Client: The target is a fungal HPt domain-containing protein: MPEPTRHEAEDRQQSEDGSIGLPDLGDSIDVTTFEQILEMDDEEEGHAFSRSIVFSFFEQAEQTFTKMDDALNERDLPELSSLGHFLKGSSATLGLTKVRDSCEKIQHFGQKKDEAGTTDEPDEAKCLAQIKETLAAVKEEYAEVEKVLKKFYEP

The starting design is a 72-residue minibinder: QSDEIYRLARRFIVNGDEDAFEELLRYFNDDDEEFGEDFRRELRENRGSPHGDVGRLSILREFLREYRRARQ

Modelled complex:
Amino acid sequence: MPEPTRHEAEDRQQSEDGSIGLPDLGDSIDVTTFEQILEMDDEEEGHAFSRSIVFSFFEQAEQTFTKMDDALNERDLPELSSLGHFLKGSSATLGLTKVRDSCEKIQHFGQKKDEAGTTDEPDEAKCLAQIKETLAAVKEEYAEVEKVLKKFYEP
Amino acid sequence: QSDEIYRLARRFIVNGDEDAFEELLRYFNDDDEEFGEDFRRELRENRGSPHGDVGRLSILREFLREYRRARQ
Repeated sequence: MPEPTRHEAEDRQQSEDGSIGLPDLGDSIDVTTFEQILEMDDEEEGHAFSRSIVFSFFEQAEQTFTKMDDALNERDLPELSSLGHFLKGSSATLGLTKVRDSCEKIQHFGQKKDEAGTTDEPDEAKCLAQIKETLAAVKEEYAEVEKVLKKFYEP
Repeated sequence: QSDEIYRLARRFIVNGDEDAFEELLRYFNDDDEEFGEDFRRELRENRGSPHGDVGRLSILREFLREYRRARQ
């Protein structure tokens, strides 16, 4: 008669206290792109270089989100598009695919385009509402990335 | 030598170190003078994309990749 082994399976789950490996960065981080940054680290300095880049990005992203909130209050679509474009580029460089894709949507709505950026959306109120919704989503996507990467750099 | 170019790259990316930039240009120009001028131009004309350290990383890693490929 087979015996249950649930307690042994639970012991395996405790290995999650280790760092999240590059293949385990989930769907929000392109491992190929991010690994290229890690390969630039100096073996004698550990991850000091890549950590500096990632934490610099965190600060820039936080400031950008604040500027987007302000631009929404001012109904400033050109500024929202510019901010979306900037954070899209920064996110793409680090391989943060969900954040990148959400920022691209903000860029398009700020240009008075549809989500894909291919068709005009002349209704500014609709563009602003879409940006507000997308900004909330990108803040959630960013929070997940921040959690994963901080755990990697601050074990 | 490969380690030295990465050391220069890290300094330039993180701090915008002018001396590191000029040394990187010497490496790129020794390989192909047009290659080093392309790098300088891309840094100058990188508008609307990431800037600062992330922007420098975005541009330099592509040039580093091409530099290494040409030497293999």

Where do they meet?

Consultant: On a mostly helical target surface, with hydrophobic I37, M40, F49, I53 and F86, polar Q36, S56, S90 and T93, and an acidic loop containing D42. The binder uses helix 1, helix 4 and the loop preceding helix 4. All structures and effects here are computed, and none is confirmed by experiment.

Client: Take the start as the reference, meaning the best design so far. Substitutions are always in the binder. What do D53F and R61H do?

Consultant: This mutant is expected to be a much weaker binder, with no reliable pose. On helix 4, D53 hydrogen bonds to target S56 and Q60, and R61 to the backbone of target T93. Phenylalanine cannot make such bonds and histidine has less reach, so either could be responsible.

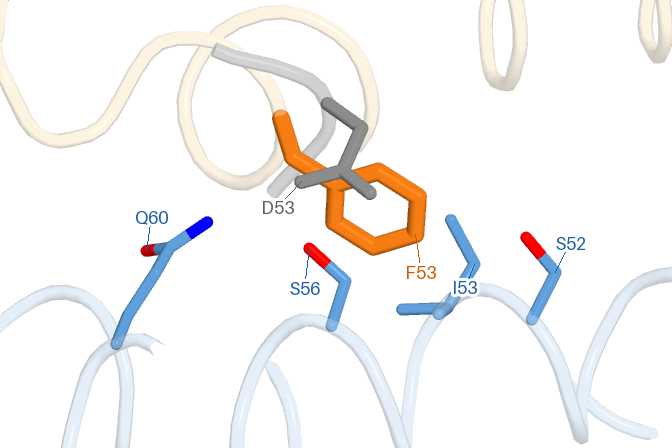
D53F laid onto the reference pose near target S56 and Q60, with the old side chain gray, the new orange and the target blue. Dashes in these pictures mark polar contacts in a single prediction; the text follows the consensus of the predictions, so the two can differ.

Client: What about V54I and L64I, both on helix 4?

Consultant: Predicted affinity rises, and this becomes the reference. V54 touches target S90 and T93; isoleucine, one carbon larger, also reaches target F57 and L94. Binder L57 gains contact with target I53, while position 64 loses a marginal contact with target M40. Fuller packing at 54 is the likely reason, though it is not isolated.

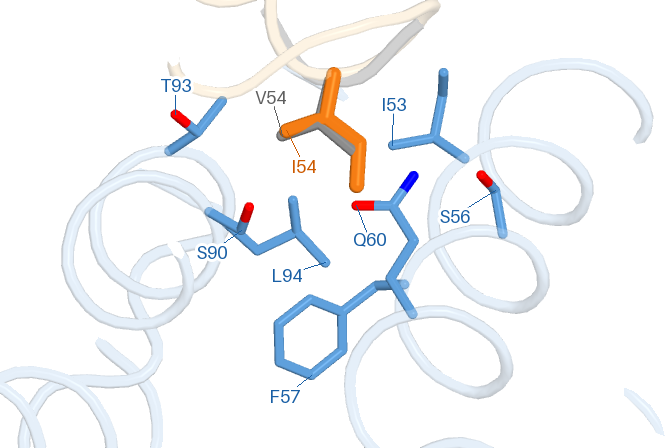
V54I beside target F57, S90, T93 and L94.

Client: And I13L on helix 1 with P50S in the loop?

Consultant: The mutant is predicted to bind far more weakly. Leucine still meets target F49, but position 50 trades target G89 and S90 for F86. Helix 4 loses its contacts with target I53 and its bond to the T93 backbone, despite gains at Q36 and M40. Losing proline's rigidity may contribute.

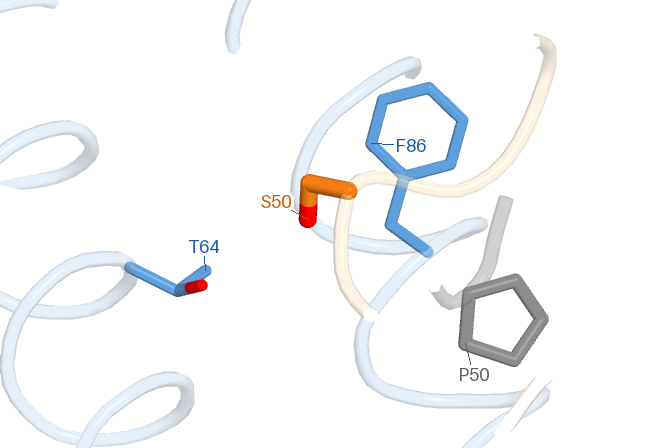
P50S near target F86, with the old binder laid onto the new pose.

Client: Y6F with R61H?

Consultant: That pair is predicted to be deleterious. On helix 1, phenylalanine preserves tyrosine's contacts with target E39 and M40. H61 touches target Q36 but loses T93, suggesting that arginine's long reach to that backbone matters.

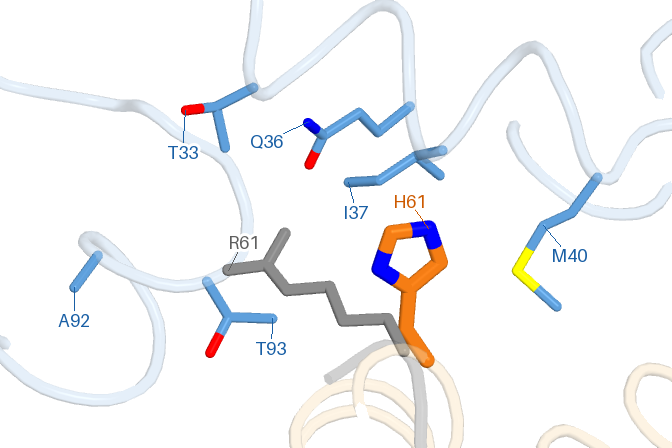
R61H near target Q36 and T93.

Client: How do Y6K and R10E fare?

Consultant: Predicted affinity falls sharply, and the pose is different. R10, on helix 1, normally forms a salt bridge with target D42, hydrogen bonds to the M40 backbone and lies against F49. Glutamate, probably repelled by the acidic loop, ends up at target S52 and S56, while K6 pairs with target E45.

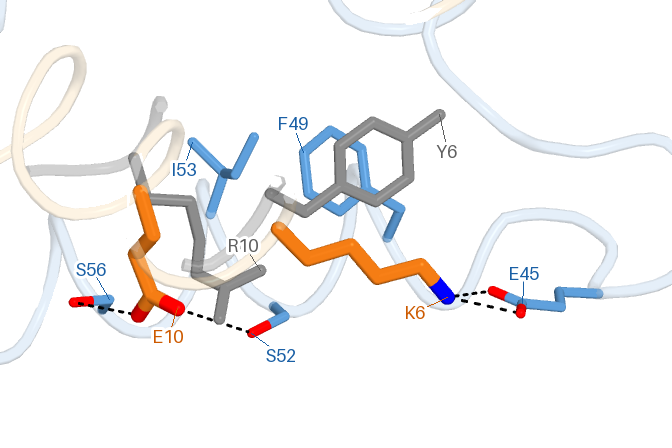
R10E and Y6K near target E45, S52 and S56, with the old binder laid onto the new pose.

Client: R10S and I13R?

Consultant: The mutant is expected to be a far weaker binder, and its placement is uncertain. Serine cannot make the salt bridge, and R13 puts a charge where isoleucine covers the ring of target F49.

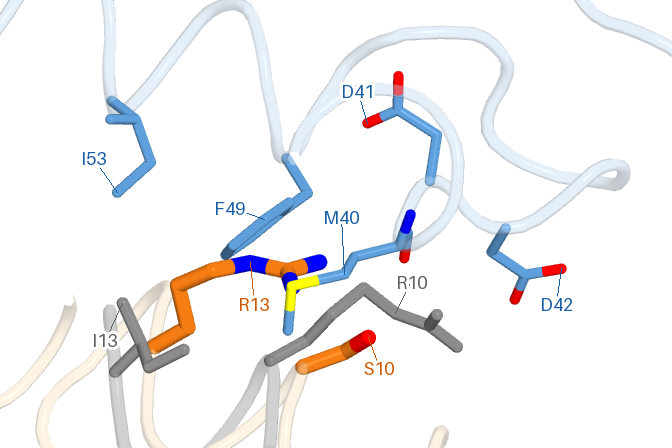
R10S and I13R laid onto the reference pose near target D42 and F49.

Client: I13W with S49L in the loop?

Consultant: This is predicted to be strongly deleterious, with no dependable pose. Binder S49 only grazes target H85, so tryptophan crowding target F49 is plausible, but a change in the loop cannot be excluded.

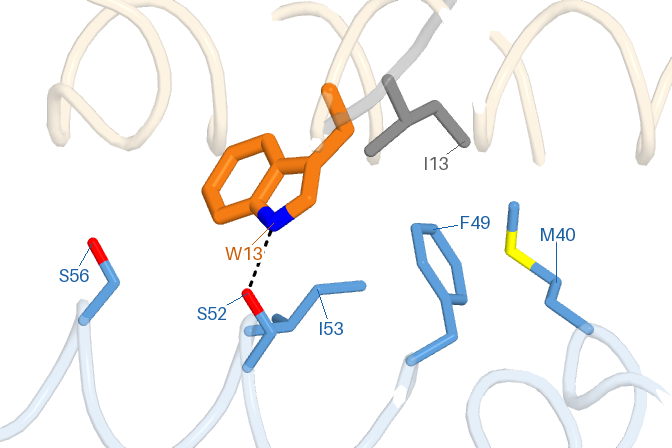
I13W near target F49 and I53.

Client: What happens with I13L and R61Y?

Consultant: Predicted affinity drops steeply. L13 adds target I53, and Y61 bonds to target Q36 and touches I37 and T93. However, the bond to the T93 backbone disappears, the pose shifts, and binder P50 and D53 lose packing. New local contacts need not offset a displaced interface.

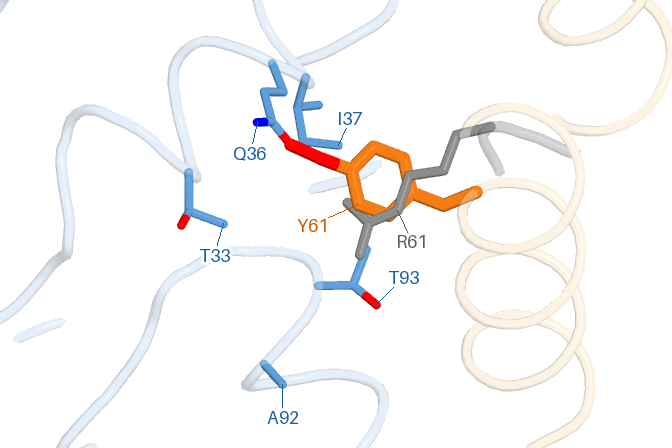
R61Y beside target Q36, I37 and T93.

Client: F12L on helix 1 and R68K on helix 4?

Consultant: The mutant is predicted to bind more tightly and becomes the reference, keeping V54I and L64I. Neither position steadily touches the target, before or after. Binder H51 gains a backbone hydrogen bond to target Q60, I54 gains target S56, and P50 leaves target G89 and S90. Any effect seems indirect, and the contacts do not settle its cause.

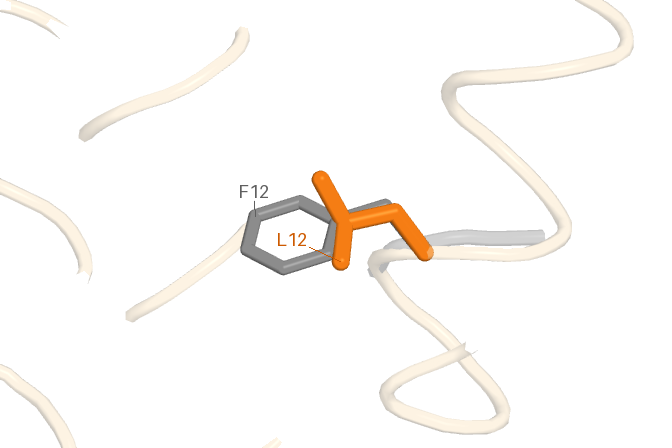
F12L, with no target residue close enough to draw.

Client: Y6R with I54E?

Consultant: This is expected to be a much weaker binder, lacking a credible pose. Y6 loses its ring beside target M40, and position 54 acquires a charge against target F57 and T93, where burying it is probably costly.

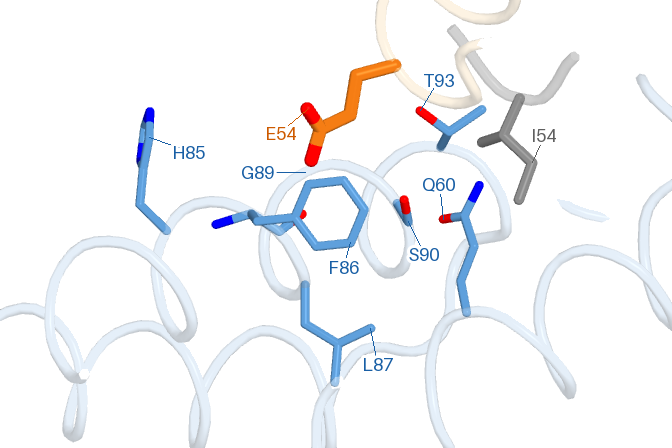
I54E laid onto the reference pose near target S90 and T93.

Client: P50R and R61E?

Consultant: Predicted affinity falls. R50 keeps proline's contact with target F86 and adds a bond to the S82 backbone. E61, however, cannot donate a hydrogen bond to the backbone of target T93, and merely brushes Q36, I37 and M40. Binder I54 and L57 also lose some packing.

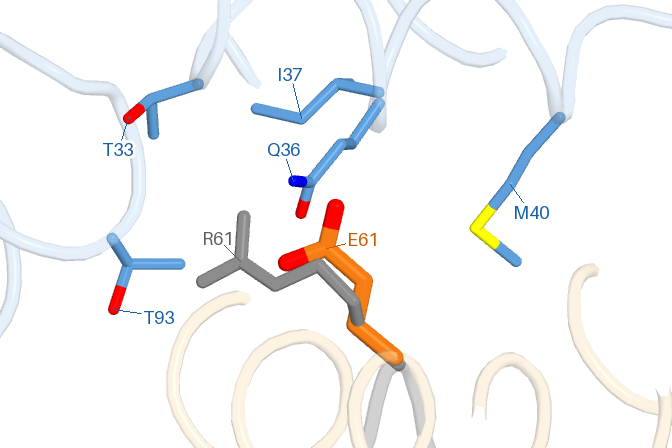
R61E near target Q36 and T93.

Client: V14L on helix 1 with R65Q on helix 4?

Consultant: The pair is predicted to be neutral, so the reference stays. Leucine rests on target F49 as valine does. R65 has no steady contact in this reference, and glutamine only skims target Q36.

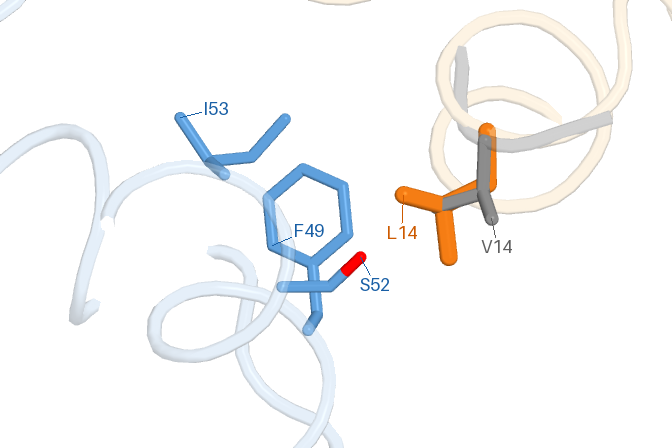
V14L beside target F49.

Client: D53S and S58Q, on helix 4?

Consultant: The mutant is predicted to bind more weakly. Serine, apparently too short, loses aspartate's bond to target S56 and most of its contact with target I53. Position 58 stays marginal at target T93.

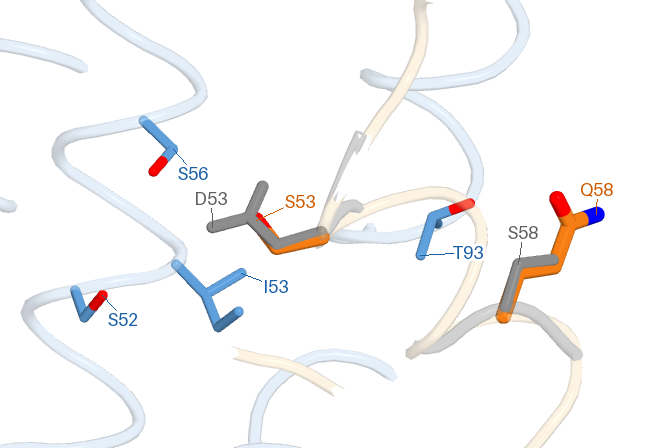
D53S and S58Q near target I53, S56 and T93.

Client: And D53N with S58T?

Consultant: It is expected to be a weaker binder. Yet asparagine keeps both contacts, T58 bonds to target T93, and binder R65 bonds to target Q36. The contacts do not explain this; aspartate's charge may matter.

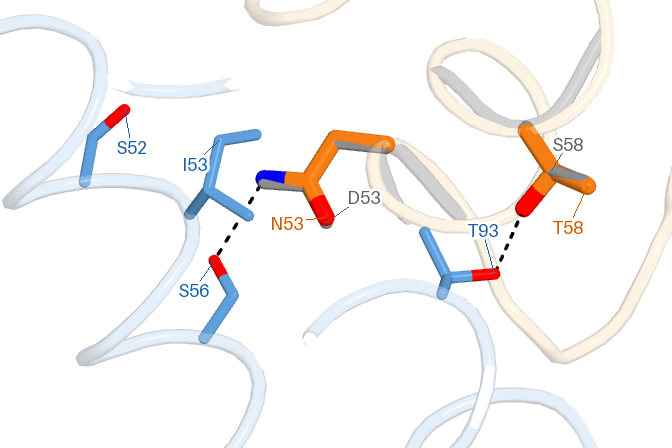
D53N and S58T near target I53, S56 and T93.

Client: R10H with I13M?

Consultant: Predicted affinity falls a long way, and no trustworthy pose emerges. Histidine, short and mostly uncharged, is an unlikely partner for target D42, while methionine changes the shape presented to target F49.

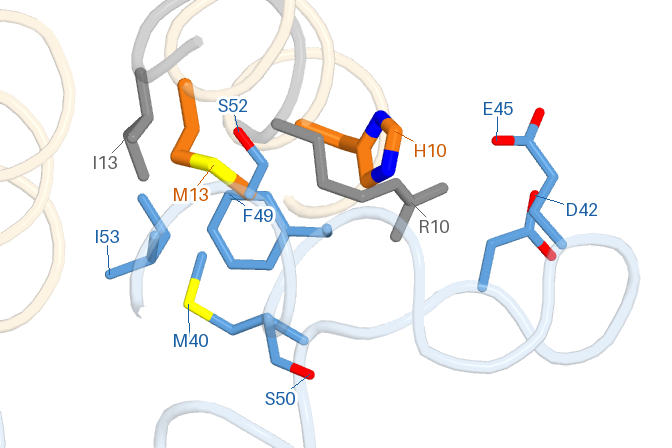
R10H and I13M laid onto the reference pose near target D42 and F49.

Client: Q1R, at the N-terminus, with R10Q?

Consultant: These are predicted to be strongly deleterious, leaving the pose unresolved. Q1 hardly reaches target E43, so the likelier cause is that glutamine at 10 cannot form the salt bridge to target D42.

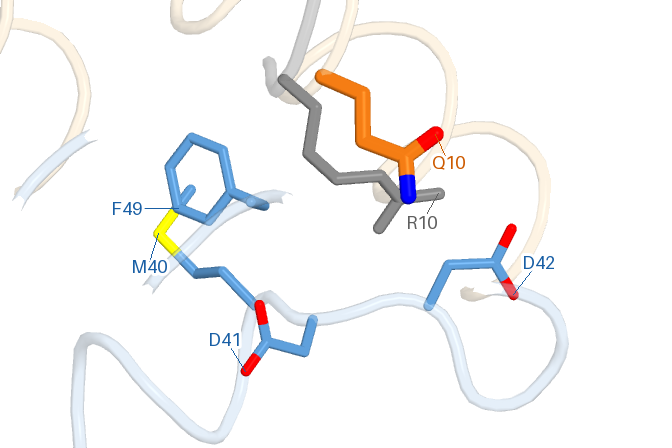
R10Q laid onto the reference pose near target M40 and D42.

Client: Y6F and R10H?

Consultant: The mutant is predicted to bind much more weakly, without a convincing pose. Y6F keeps its contacts when paired with R61H, which points toward the loss of R10 and its bonds to target M40 and D42.

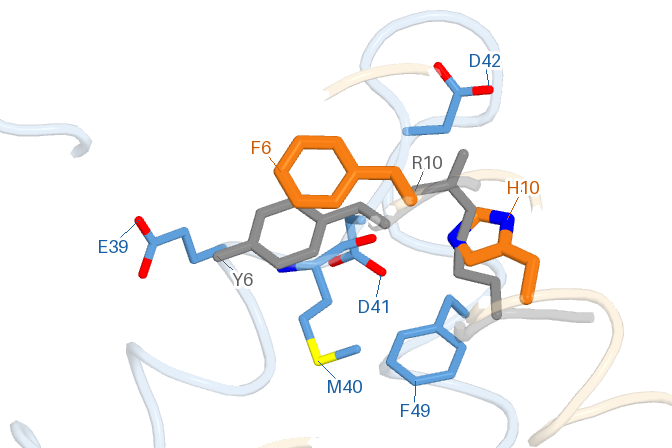
R10H and Y6F laid onto the reference pose near target E39, M40 and D42.

Client: Which design is best overall?

Consultant: The one carrying F12L, V54I, L64I and R68K. It is predicted to bind more tightly than the start, with a confidently modelled interface.

Its sequence is: QSDEIYRLARRLIVNGDEDAFEELLRYFNDDDEEFGEDFRRELRENRGSPHGDIGRLSILREFIREYKRARQ

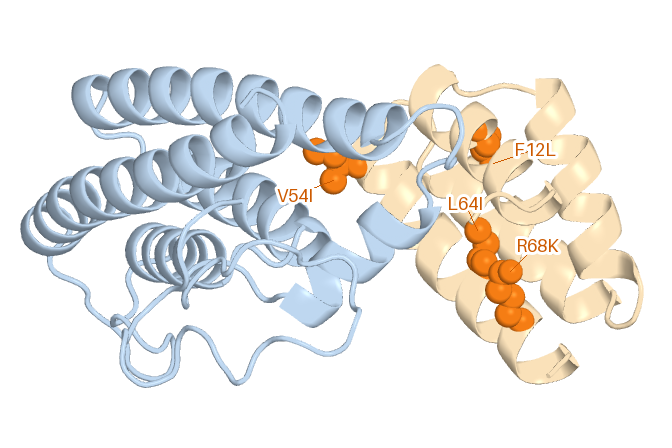
The final complex, with the target pale blue, the binder pale orange and side chains that differ from the start as orange spheres.

Client: So what does this target want?

Consultant: Substitutions come in pairs, so individual roles are inferred. On binder helix 1, the predictions favor arginine at 10 for target D42 and the M40 backbone, an aromatic ring at 6 against M40, and aliphatic residues on target F49: isoleucine at 13, and valine or leucine at 14. In the binder loop, they favor retaining P50 and H51 against target F86.

On binder helix 4, they favor aspartate at 53 for target S56, I54 and L57 packed around target T93, and arginine at 61 reaching that residue's backbone. They argue against replacing R10 or R61, putting charge or great bulk at 13, burying charge at 54, and adding contacts at the expense of the existing pose.